# Mutating a minibinder against a winged helix DNA-binding protein

The surface covered by the binder spanned helices, strands and loops of the target, a winged helix DNA-binding protein from Alphaproteobacteria. It combined small polar and hydrophobic side chains with an exposed tyrosine and several lysines and arginines. The binder was a 69-residue miniprotein with two helices joined by a long loop.

Target sequence: MMAMTQDNAAYEDDEALQAESDFLKSLTLLEQAHRRLHDVVKDDLERSGERSLTGVQALLIYEIGVGETPASVLRARGAFAGTSLSYNVKKLQEGGYLTQRRSEADKRTVHLRLTERGLKVRKQVSKLFDRQAQALEPTASMRADDLSRLNKSLSRLERFWADQIRYRL

Starting binder sequence: NREKIILLRALRSIFDAFMAEFDERWFRALRQGGDGDDGGDADYWMSDEEVRLVDAFEEIMEELERELR

Predicted starting complex, target first:
């Protein structure tokens, strides 16, 4: 009787341990996938002759977009945790990929805008993403439903962590 | 080599904390400058010297990571 009770408790502990293990695996996979994306973007740019950009910088160009984007919006997205937005924006400005201007209406706001050189890189990254979205099913067996479920889960995680920061300060 | 991997992780962690401080300085300067400041050098947030230091650190990190492959 005691051994069976311990076996049932061990099953419950195994389920809790498995949930923790799955969470930690998800953290590892998110980091690894993000790094591989940077590698793929950098490799694509290098093959086209663009050797001056890191993957982080190319993705920042993509996030800035075709219009003006406030730097505070880019910071709020949190995509650059573990890197410096200010450093990468300065490097991109020095390389001629973007300009920045202070808002005349609110001098506490800096707006970023891509130059023609930056827009060319953005177009190349966008084309790469189009090709990769089309290649997911035949190459990685990821269908549209798989992406939809992934997006829902990632959105829940992002919201969970955003709430942890917003409401625990 | 395990010891080199541990050292690399520690260096990366220190670097990330250092870089986060530059972002905090940048946005703090923008908030303070909005009350009538002319917006000059605050728009660039890092000095050229600070950028060179980060460039050098990134080169060192790339070299260390290459040696671990």

In the starting model, W26 and F27 of the binder's first helix lay against target A71 and L85, while binder D23 hydrogen-bonded to target L85 and S86. The binder's loop reached target K90, Q93, Q100 and R102, and its second helix covered target Y87.

Every structure and binding effect described here was computed, and none was measured. Each variant was built on, and compared with, the best design up to that point, called the template.

## 1. W45→T

The W45→T variant was predicted to gain affinity for the target. In the binder's loop, W45 had hydrogen-bonded to the backbone of target S86 and rested against target S86, V89, K90 and Q100, whereas threonine only grazed S86. Lost contacts do not explain a gain, although the bulky indole may have hindered the seating of neighbouring residues. T45 was carried forward.

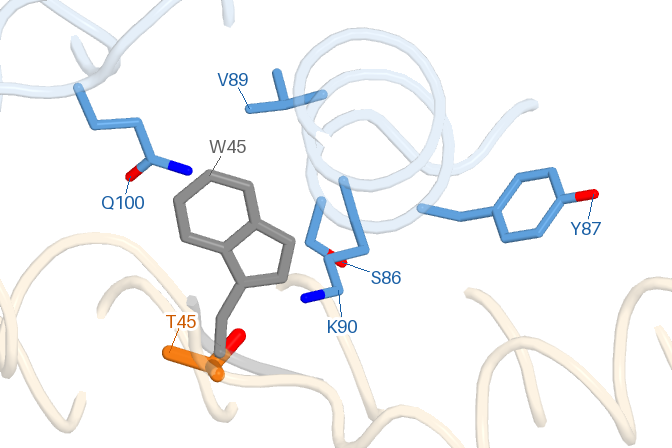
W45→T beside target S86, V89, K90 and Q100, with the old side chain gray, the new one orange and the target's residues blue. Only one of the repeated predictions is pictured each time, with dashes for its possible hydrogen bonds; the text goes by what most predictions agree on, which may be fewer bonds.

## 2. S13→A, L30→I and M46→P

Together, S13→A, L30→I and M46→P were neutral for predicted binding. Position 13 made no lasting contact in either form. In the first helix, I30 kept leucine's contact with target V110 and added target T109 and a backbone hydrogen bond to target R102. In the loop, P46 retained target Y87 and also engaged target S86 and K90. These extra contacts brought no net benefit, and the template was unchanged.

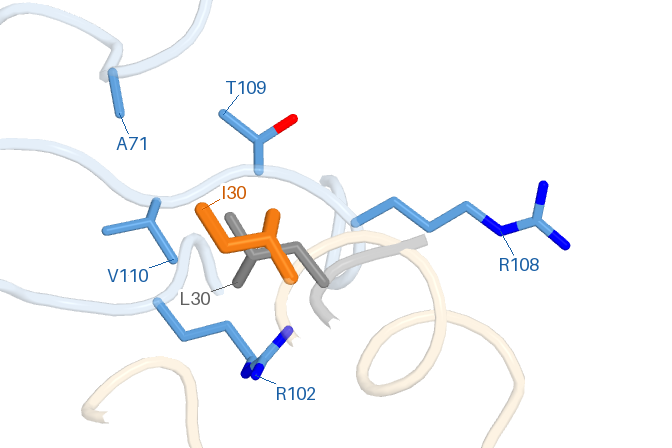
L30→I near target R102, T109 and V110.

## 3. M19→Y, F27→W and E58→N

The computed outcome of M19→Y, F27→W and E58→N was a large loss of binding. In the first helix, M19 had touched target S84 and Y87, and F27 had nestled among target A71, S72, R75 and L85. E58, in the second helix, had no regular partner. The variant could not be placed reliably on the target and was discarded. Enlarging two interface residues may have crowded the first helix, but no single mutation could be blamed.

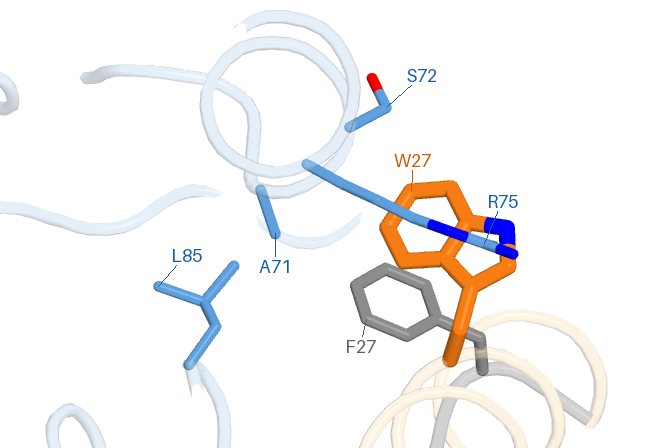
F27→W among target A71, S72, R75 and L85.

## 4. D23→L, F27→Y and D43→G

Relative to the template, the variant with D23→L, F27→Y and D43→G was expected to bind far worse. D23 had hydrogen-bonded to target S84 and S86 and to the backbone of target L85 and S86, which a leucine side chain cannot do. Tyrosine added a hydroxyl to the closely surrounded ring at 27, and glycine removed a loop side chain that only brushed target Q93 and Q100. No dependable complex emerged, and the variant was dropped. Losing the D23 network was a plausible cause, though not an isolated one.

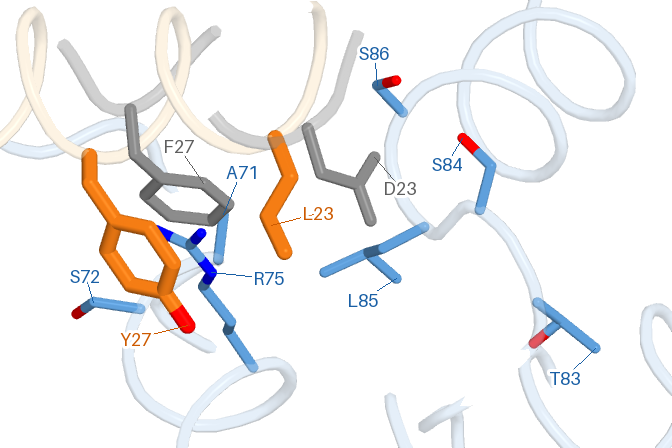
D23→L and F27→Y, laid onto the earlier design's pose, with target A71, R75, S84, L85 and S86.

## 5. D16→N, F27→W and V54→I

Put simply, D16→N, F27→W and V54→I made the modelled binder stick less tightly. D16 had scarcely reached target G82, and V54, in the second helix, had leaned on target Y87. The new binding mode was uncertain, and the template stayed. Since variant 3 also carried W27, the site beside target A71 and L85 may have been too small for an indole, although other mutations accompanied it both times.

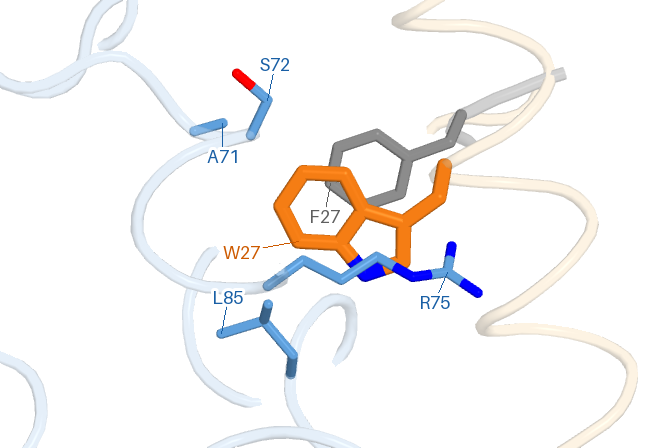
F27→W with target A71, S72, R75 and L85.

## 6. E65→Y

The E65→Y variant was predicted to keep the affinity of the template. Near the end of the second helix, glutamate had no persistent partner, while tyrosine lay against target R35. Aromatic rings often pair well with arginine, but this contact was perhaps too peripheral to matter. The mutation was not kept.

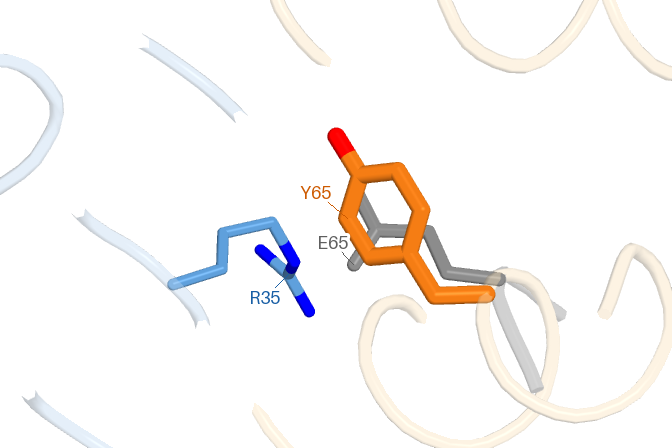
E65→Y beside target R35, with the old binder laid onto the new pose.

## 7. F27→R

The F27→R change hurt predicted binding. The phenyl ring had fitted against target A71, S72, R75 and L85, and with arginine no trustworthy pose was obtained. As a lone mutation, it showed that position 27 mattered in its own right. Arginine presumably gave up hydrophobic packing while bringing a positive charge close to target R75. F27 was retained.

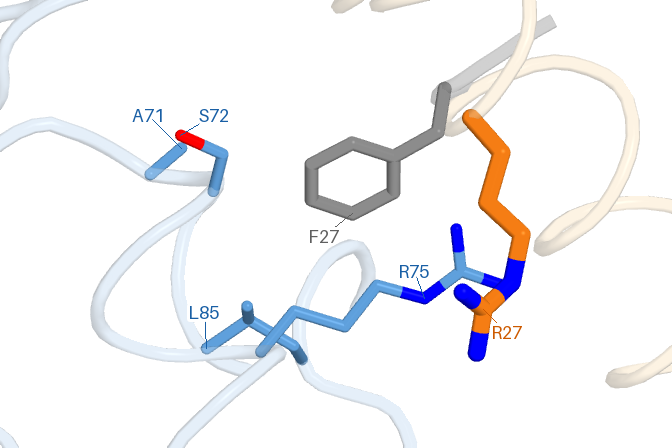
F27→R, laid onto the earlier design's pose, with target A71, S72, R75 and L85.

## 8. L30→W, D43→L and V54→L

The predicted outcome of L30→W, D43→L and V54→L was a loss of binding. In the template, L30 met target V110, D43 lightly touched target Q93 and Q100, and V54 met target Y87. The variant's position on the target was unresolved, and it was set aside. Tryptophan may have been too large at 30, or leucine unsuited to the polar surroundings of 43, but the effects could not be separated.

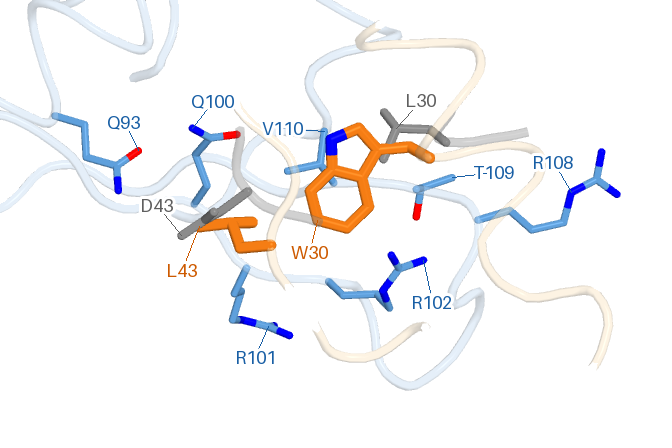
L30→W and D43→L near target Q93, Q100, R102 and V110.

## 9. A42→E

Relative to the template, A42→E was expected to bind about the same. The loop alanine had touched target R102, but glutamate formed no steady contact, despite its complementary charge. Elsewhere, binder L30 picked up target R108. These small changes may have offset each other, and the template stood.

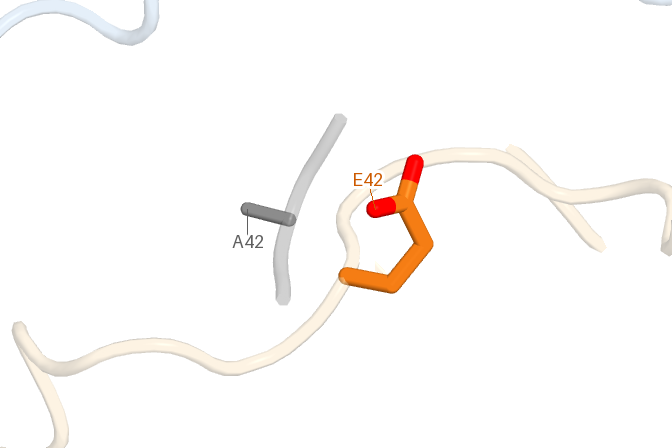
A42→E, with the old binder laid onto the new pose and no target residue close enough to draw.

## 10. G34→P

In the prediction, G34→P left the binder sticking just as before. The loop glycine had skimmed target R102, K107 and R108, and proline settled against R102 and K107. Proline restricts the backbone and offers a little nonpolar surface, but neither property produced an evident advantage. G34 remained.

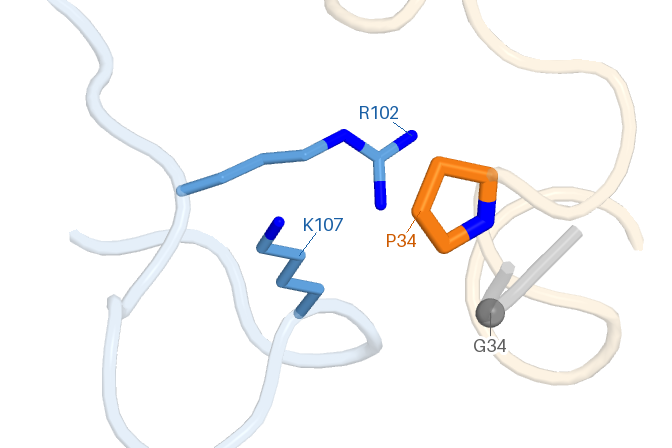
G34→P beside target R102 and K107, with the old binder laid onto the new pose.

## 11. D37→E

The D37→E variant was computed to retain the template's affinity. The mutation lengthened an acidic loop residue and removed a faint contact with target K107. That contact apparently contributed little, and the mutation was not adopted.

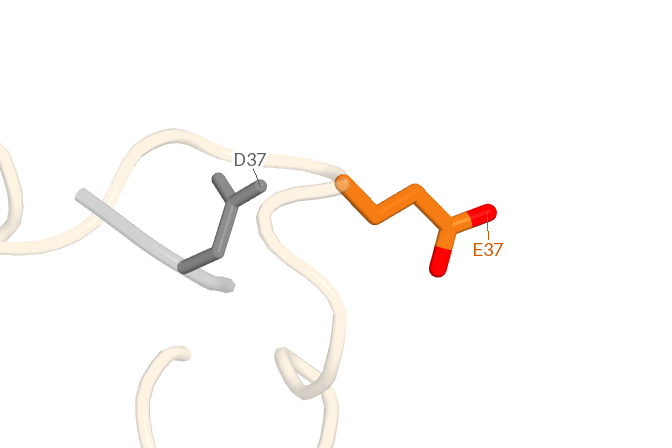
D37→E, with the old binder laid onto the new pose and no target residue near enough to show.

## 12. F15→H, M19→A and V54→M

The combination of F15→H, M19→A and V54→M helped predicted binding. H15 came just within reach of target G82, where phenylalanine had made no stable contact. A19 still touched target S84 but gave up methionine's contact with target Y87, while M54 took over valine's packing against that ring. Shortening one side chain and lengthening the other may have accommodated the tyrosine better, although the gain belonged to the set as a whole. All three mutations entered the template.

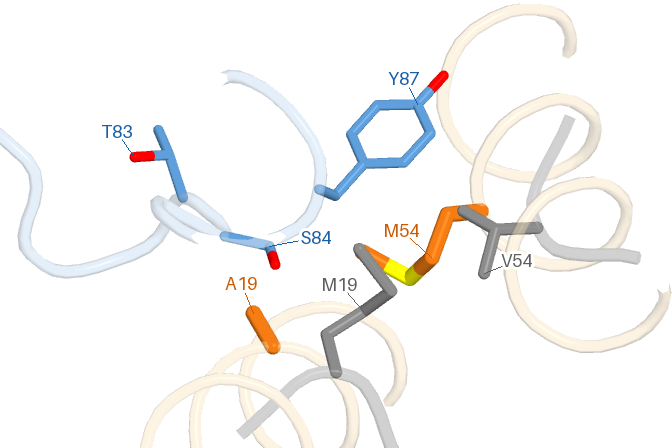
M19→A and V54→M around target T83, S84 and Y87.

## 13. E65→Y

On the new template, the modelled outcome of E65→Y was no real change in binding. Glutamate now glanced against target R35, and tyrosine again made fuller contact with it. The agreement with variant 6 suggested that packing at this edge was worth little, and E65 stayed.

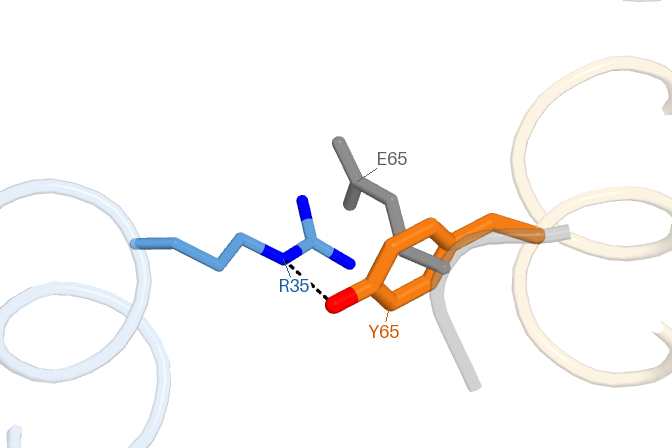
E65→Y next to target R35.

## 14. D38→E

Relative to the template, D38→E was predicted to bind much the same. The loop aspartate had formed a salt bridge with target R102, which the longer glutamate only just reached. Ion pairs exposed to water often contribute little, which may explain why this one was dispensable. The template kept D38.

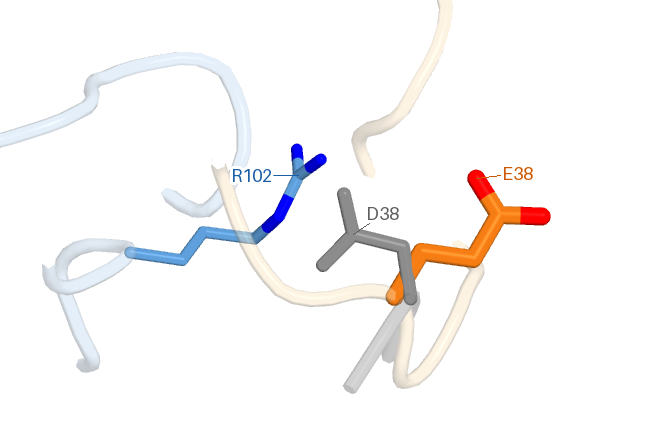
D38→E beside target R102.

## 15. L30→I

Put simply, L30→I made the binder stick more tightly in the model. Leucine had touched only target V110, whereas isoleucine also met target T109, and its backbone hydrogen-bonded to target R102. The β-branched side chain seemed to fit this strand and loop better. The same contacts had appeared without benefit in variant 2, so the accompanying mutations or the earlier template may have masked the effect. I30 was carried forward.

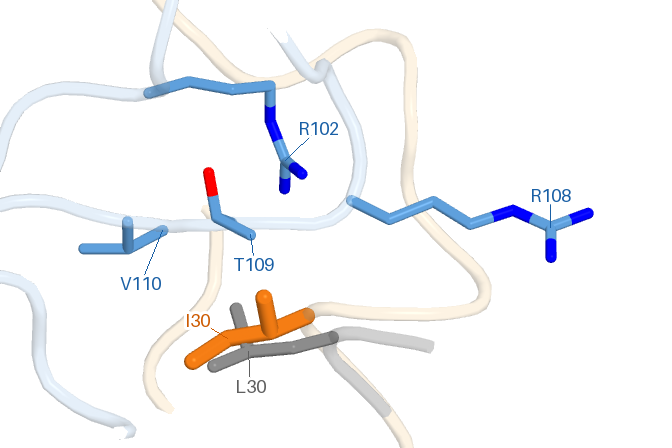
L30→I with target R102, T109 and V110.

## 16. V51→L, M54→K and E58→F

The variant with V51→L, M54→K and E58→F was predicted to lose much of its affinity. All three sites lay in the second helix. L51 kept valine's contact with target K90 and added target Y87, K54 still lay against Y87, and F58 lost the contact that glutamate had by then made with that ring. These modest shifts did not account for the size of the loss. Repulsion between binder K54 and target K90 and K91 may have contributed, as may the removal of an acid near this basic surface. The variant was rejected.

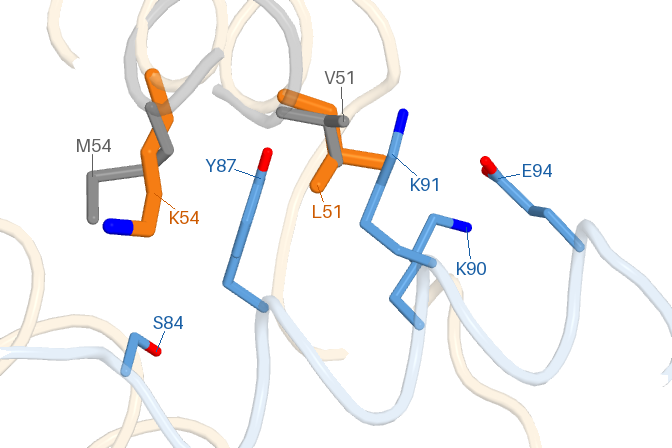
V51→L and M54→K near target Y87, K90 and K91.

## 17. Y44→R

The Y44→R change helped computed binding. In the template, this loop tyrosine hydrogen-bonded to the backbone of target S86 and packed against target S86 and K90. Arginine made no lasting contact, but binder F22 and D23 gained backbone hydrogen bonds to target S86, and binder W26 gained a hydrogen bond to target Q100. As with W45→T, removing a loop aromatic from beside S86 may have let the first helix seat more closely. R44 was kept.

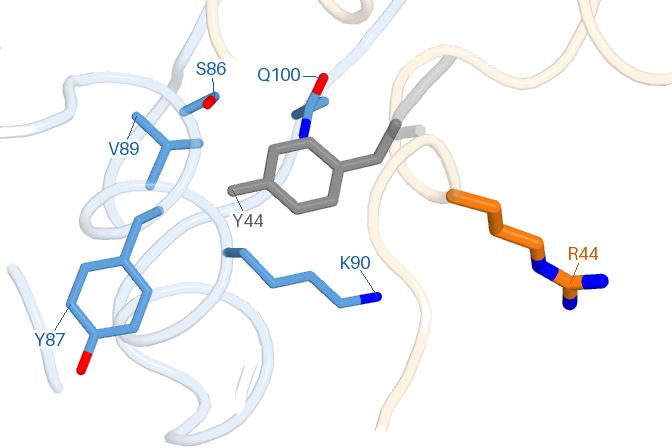
Y44→R near target S86, V89, K90 and Q100.

## What the target wants from a binder

The best design was variant 17, which carried F15→H, M19→A, L30→I, Y44→R, W45→T and V54→M. It was predicted to bind far better than the starting design, and its interface was modelled with confidence.

Final binder sequence: NREKIILLRALRSIHDAFAAEFDERWFRAIRQGGDGDDGGDADRTMSDEEVRLMDAFEEIMEELERELR

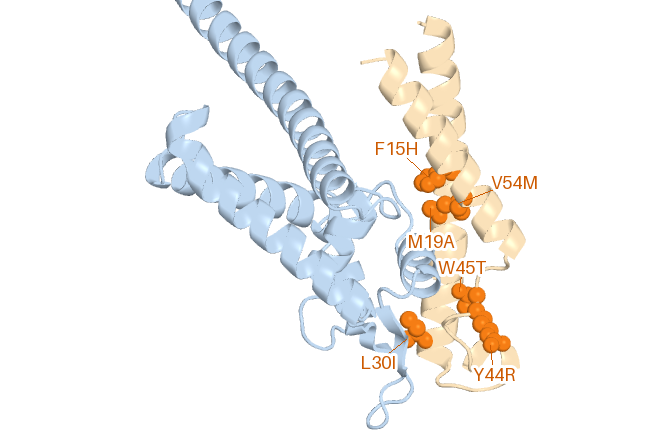
The final complex, with the target pale blue, the binder pale orange and the side chains that differ from the start as orange spheres.

The predictions favored an interface centred on the binder's first helix. Aspartate at 23 supplied hydrogen bonds to target S84, L85 and S86, and tryptophan at 26 spanned target A71, L85, V89, Q100 and L112, although W26 was never varied and D23 never alone. Position 27 favored phenylalanine against target A71, S72, R75 and L85, and position 30 favored isoleucine against target T109 and V110.

Around target Y87, the preferred arrangement combined alanine at 19 with methionine at 54, introduced together with H15. Binder V51 lay against target K90, and the unchanged D55 hydrogen-bonded to target Y87 and formed a salt bridge with target K91.

The predictions argued against arginine at 27 and against the original large aromatics at 44 and 45, where polar residues making little contact did better. Less certainly, since they appeared only in combinations, they disfavored larger rings at 27, leucine at 23, tryptophan at 30 and lysine at 54. The mutations tried at 34, 37, 38, 42 and 65 left predicted binding essentially unchanged, even where they added contacts.